Biochemist: The target is a Spy/CpxP family protein refolding chaperone from Hyphomicrobiales.

Its sequence is: MNLRKISLTILTILPTAGAALAQEADLARSAGPAAANQAMACQADQHVDGQLAFIKAELRITQEQEPVWSVFAESFRADKQRKTEACFAAQEQARKMTSASLLDSMKLMETRLSEQLDSLRSMEAAIQPLYGMLSKDQRKKADEILRGGPGM

The starting minibinder, 82 residues long, is: SPRKAMVFEKLSRLKDLGPEAKQLMFEILDLVDEFDESDDPDERADLLIEIGEKLSELEDHFPDDKVAIGAVSMARWAVRLD

Where do they meet?

Structural biologist: The structures and binding outcomes here are all predictions, with no measurements behind them. Binder helix 4 lies against target H47, Q51 and F54 and the loop from G148 to P150. Binder helix 1 meets a charged patch containing target E58, E144 and R147. Each mutant is made from the incumbent, the best design so far.

Biochemist: What happens with A45Q, G70F and A78L?

Structural biologist: A45 in helix 3 has no stable target contact. In helix 4, G70 grazes target G50, Q51 and F54, and A78 grazes target G148. The mutant is a far poorer predicted binder. It has no reliable pose, perhaps because phenylalanine cannot fit where glycine lets the helices approach closely.

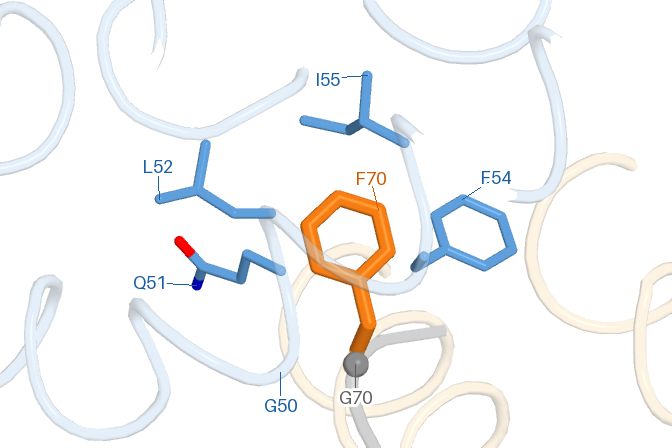
G70F overlaid on the incumbent's pose near target G50, Q51 and F54, with the old side chain gray, the new orange and target residues blue. The close-ups each come from a single predicted structure, whose polar contacts are dashed; the text counts only contacts that most of the models share.

Biochemist: And E9F, P41G and R80K?

Structural biologist: E9 in helix 1 touches target E144 and forms a salt bridge with target R147. R80 in helix 4 rests against target M40, while P41 in helix 3 lacks lasting contact. The set is predicted to be neutral, so the incumbent stays. F9 only brushes target E144 and K80 keeps target M40, suggesting that the salt bridge is dispensable.

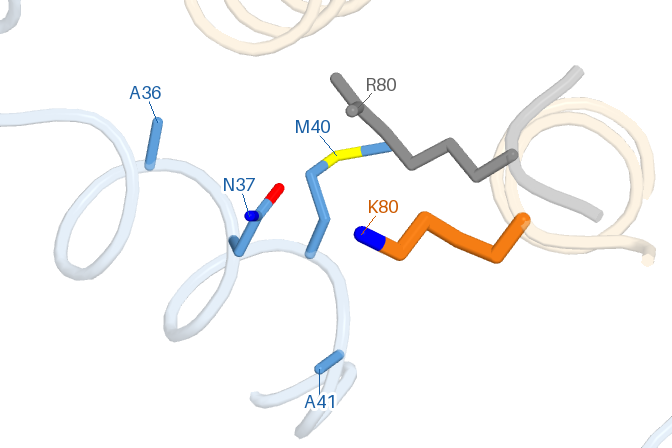
R80K beside target A36, N37, M40 and A41.

Biochemist: What about K10R, I69M and R80Q?

Structural biologist: K10 hydrogen-bonds to the target backbone at I145 and R147, I69 meets target H47, and R80 meets target M40. This is predicted to be deleterious. Q80 keeps its contact, but R10 only skims target E144 and I145, and M69 disengages. The pose shifts, also separating M74 from target I55 and L81 from target G148. Lost hydrogen bonds and packing may both contribute.

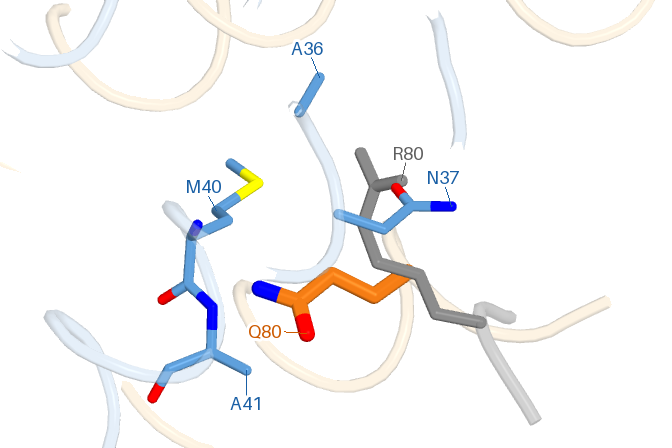
R80Q with target N37, M40 and A41.

Biochemist: How do R13E, A71V and R80E fare?

Structural biologist: R13 in helix 1 lies against target F54 and pairs with target E58 and E144. A71 also touches target F54, and R80 touches target M40. The combination is predicted to be strongly deleterious. No dependable pose emerges, but repulsion between E13 and the target glutamates is plausible, as is crowding by valine.

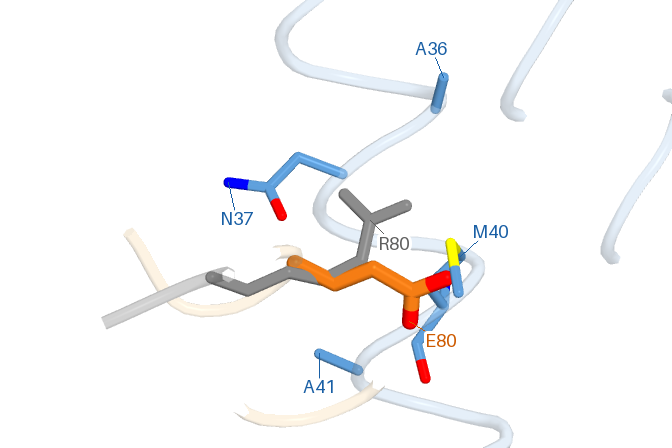
R80E overlaid on the incumbent's pose near target N37 and M40.

Biochemist: What of R13Y with W77Y?

Structural biologist: R13 holds those two salt bridges, and W77 in helix 4 covers target A44, G149 and P150. This mutant is a poorer predicted binder. Its placement is uncertain. Tyrosine cannot replace arginine's charge, which may matter, though neither substitution is isolated.

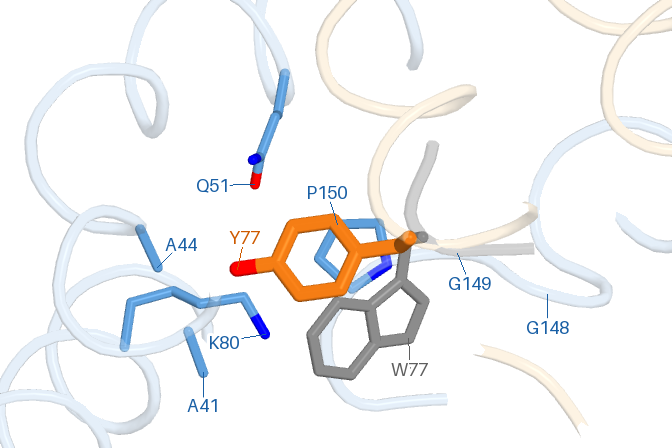
W77Y among target A44, G149 and P150.

Biochemist: And E9K, P41I and G70N?

Structural biologist: E9 pairs with target R147, P41 has no regular partner, and G70 sits close to target G50, Q51 and F54. The prediction is strongly deleterious, with no trustworthy pose. A shortage of room at position 70 could again be responsible.

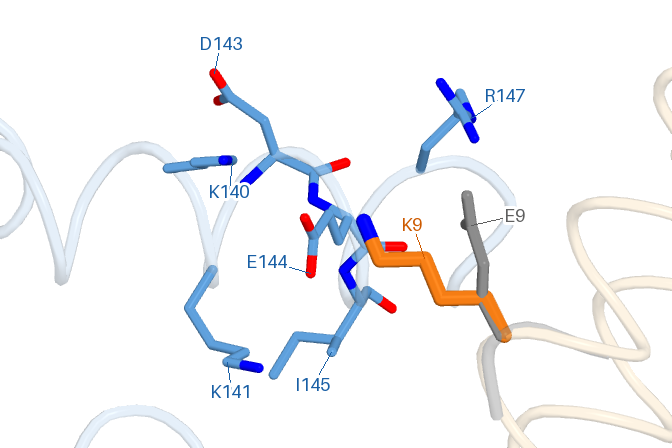
E9K overlaid on the incumbent's pose near target K141, E144 and R147.

Biochemist: What do S56T, D60I and A71L do?

Structural biologist: S56 and D60 in helix 3 make no consistent target contact, whereas A71 meets target F54. The mutant is a much poorer predicted binder and cannot be placed reliably. Leucine may be too bulky against that ring, although effects on helix 3 remain possible.

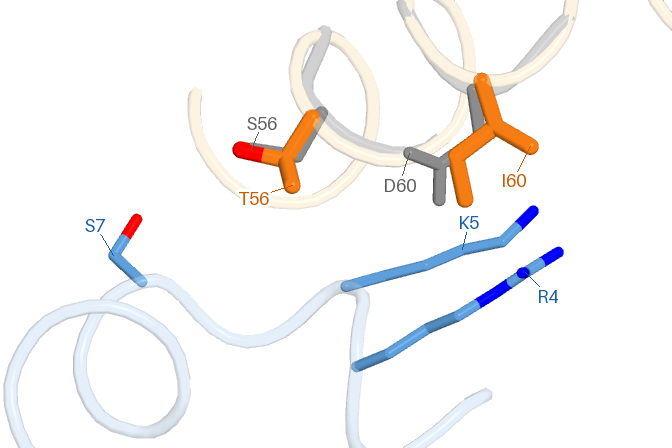
S56T and D60I overlaid on the incumbent's pose, with target R4, K5 and S7.

Biochemist: How about E9Y and I69P?

Structural biologist: E9 contacts target E144 and R147, and I69 leans on target H47. The pair is predicted to be highly deleterious. There is no clear pose to inspect, but proline lacks a backbone amide hydrogen and probably disturbs helix 4.

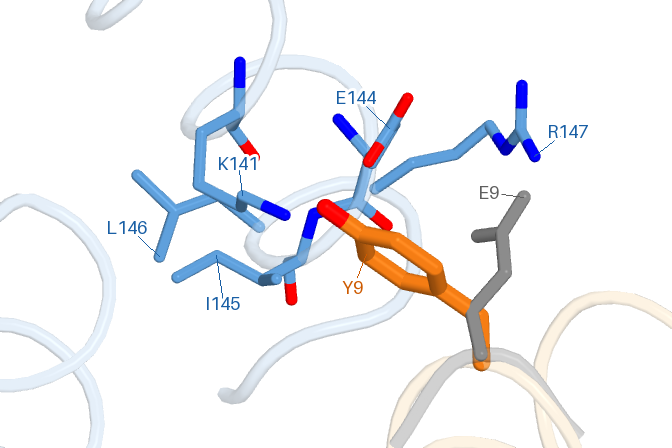
E9Y overlaid on the incumbent's pose near target E144 and R147.

Biochemist: And D60Q, A71F and R76M?

Structural biologist: Of these, only A71 has a steady partner, target F54; R76 has none despite lying in helix 4. This is a far poorer predicted binder. Its pose is unresolved, but the result fits the idea that position 71 needs to be small.

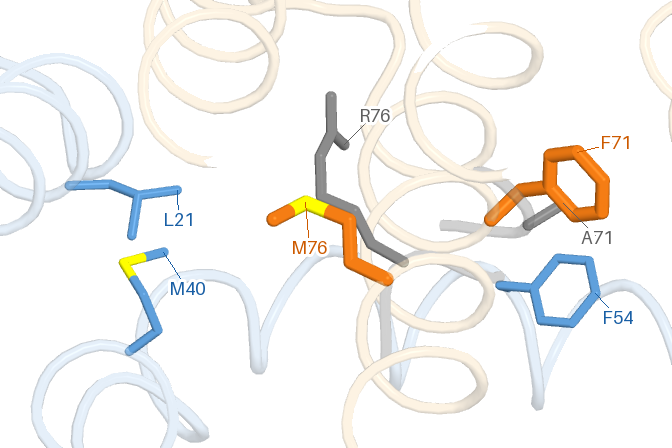
R76M and A71F with target L21, M40 and F54.

Biochemist: What follows from E57R, M74I and R80H?

Structural biologist: E57 in helix 3 has no stable contact. M74 in helix 4 nestles among target Q51, F54, I55 and P150, and R80 meets target M40. The set is predicted to be deleterious. I74 and H80 keep those partners and R57 gains none, so their contacts do not explain it. The pose shifts, however, and although E59 gains a hydrogen bond to target H47, both E9 and K10 lose their bonds to target R147, which may be the cost.

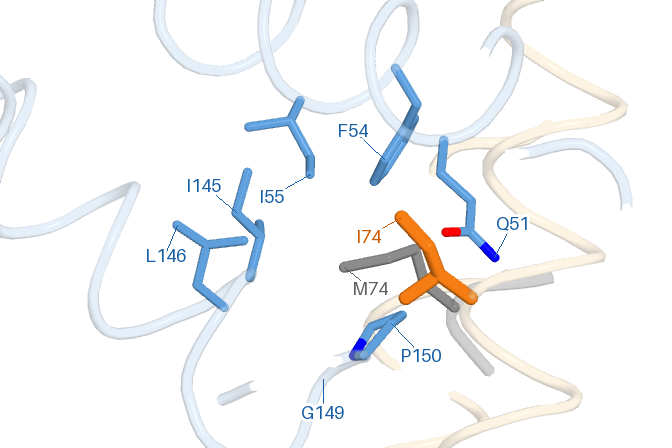
M74I among target Q51, F54, I55 and P150.

Biochemist: What about L48M, E57V and S73Q?

Structural biologist: L48 and E57 in helix 3 lack regular target partners. S73 in helix 4 touches target H47 and hydrogen-bonds to target Q51. The mutant is a much poorer predicted binder, without a dependable pose. Glutamine may be too long to reproduce serine's close hydrogen bond.

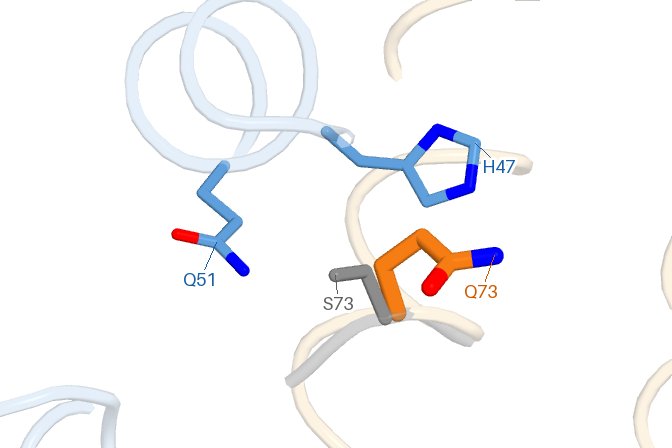
S73Q overlaid on the incumbent's pose beside target H47 and Q51.

Biochemist: And E9R, E59N and M74H?

Structural biologist: E9 pairs with target R147, E59 in helix 3 grazes target H47, and M74 fills the patch around target F54 and I55. Together they are predicted to be strongly deleterious. The pose is uncertain, but a rigid, polar histidine probably suits that largely hydrophobic patch less than flexible methionine.

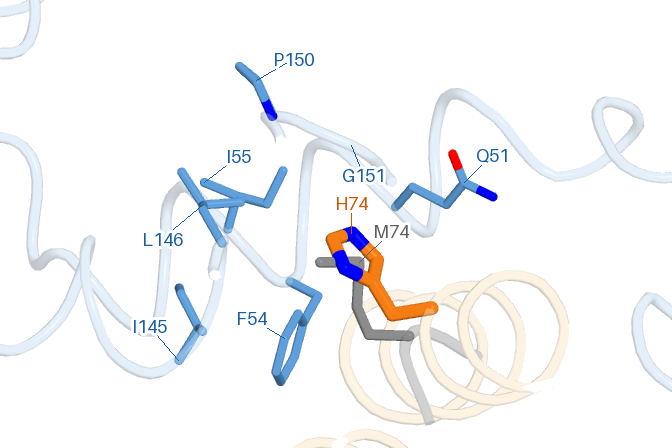
M74H among target F54, I55, L146 and P150.

Biochemist: How do S56N and W77Y fare?

Structural biologist: S56 has no lasting contact, and W77 covers target A44, G149 and P150. This is a better predicted binder and becomes the incumbent, carrying both substitutions forward. N56 still has no partner, and Y77 keeps only target G149 and P150, so the contacts leave the gain unexplained. Since tyrosine is tolerated here, R13Y looks the likelier liability in the earlier pair.

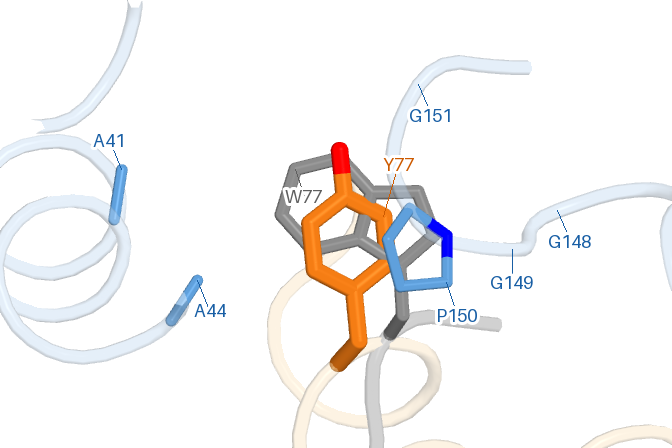
W77Y beside target A44, G148, G149 and P150.

Biochemist: What of E59Q, A71V and Y77I?

Structural biologist: E59 brushes target H47, A71 meets target F54, and Y77 lies on target G149 and P150. The prediction is strongly deleterious, and no reliable pose results. Valine may crowd the target's phenylalanine, while isoleucine offers no flat ring to lay against the loop.

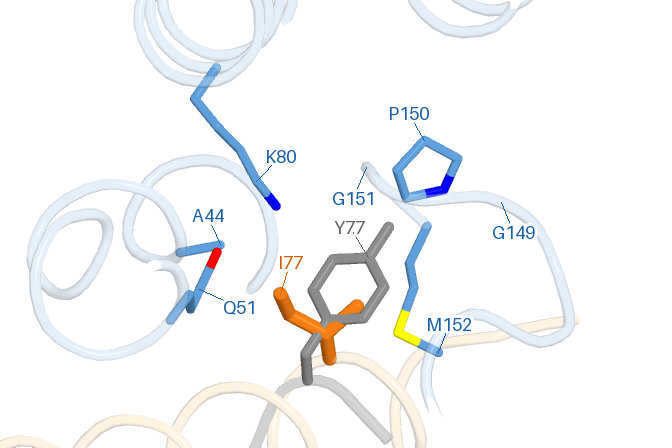
Y77I with target A44, G149 and P150.

Biochemist: And K66G, G70F and M74G?

Structural biologist: All lie in helix 4. K66 contacts target D49, G50 and A53, G70 skims the same target helix, and M74 touches target Q51, F54, I55, L146 and P150. The mutant is a far poorer predicted binder, with no settled placement. The new glycines probably remove packing and loosen the helix, while F70 adds bulk in a tight space.

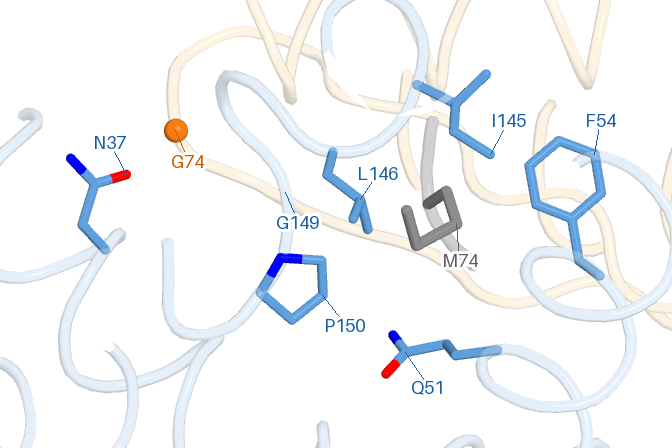
M74G overlaid on the incumbent's pose near target Q51, F54, L146 and P150.

Biochemist: What happens with E9R, Y77W and L81F?

Structural biologist: In the incumbent, E9 touches only target E144, Y77 lies on target G149 and P150, and L81, in the loop after helix 4, meets target G148. The set is predicted to be beneficial, and all three are kept. R9 and F81 retain their partners, while W77 adds target M40 and A44. K10 gains a hydrogen bond to the backbone of target I145, and M74 reaches target G149.

Broader aromatic packing and a positive charge near target E144 may help, but no substitution earns the credit alone. E9R also accompanies M74H in an earlier mutant, making the histidine more suspect there.

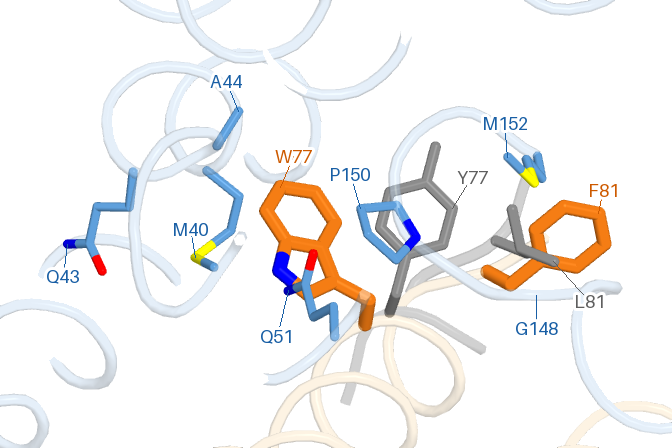
Y77W and L81F with target M40, A44, G148 and P150.

Biochemist: Which design is best overall?

Structural biologist: That mutant, a far better predicted binder than the start: SPRKAMVFRKLSRLKDLGPEAKQLMFEILDLVDEFDESDDPDERADLLIEIGEKLNELEDHFPDDKVAIGAVSMARWAVRFD

It carries E9R, S56N and L81F, with tryptophan restored at 77. Its confidently modelled interface also includes helix 3 against target A25 and R29, with salt bridges from D46 to target R29 and from R80 to target E24.

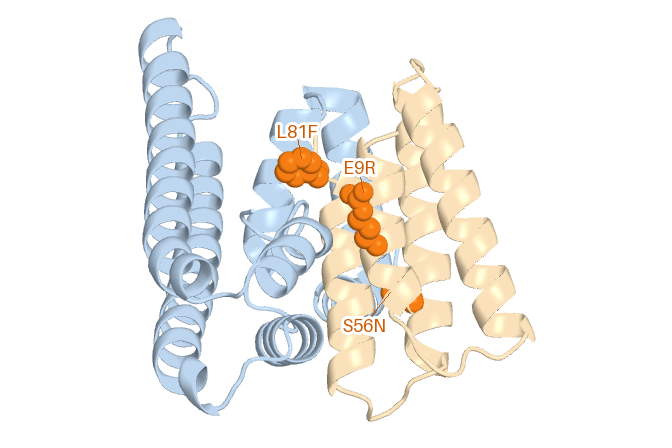
The final complex, with the target pale blue, the binder pale orange and side chains that differ from the start as orange spheres.

Biochemist: So what does this target want from a binder?

Structural biologist: The predictions favor a closely fitting helix 4, with glycine at 70 and alanine at 71 against target F54, I69 on target H47, and serine at 73 bonding to target Q51. They favor flexible, hydrophobic methionine at 74 and an aromatic ring at 77 over target G149 and P150, with leucine or phenylalanine at 81. On helix 1, they favor K10 for the target backbone and R13 for target E58, while position 9 is more permissive.

Because the substitutions come in groups, these preferences are inferences. The predictions argue against bulk at 70, 71 or 73, proline within helix 4, replacing M74, and removing the positive charge at 13.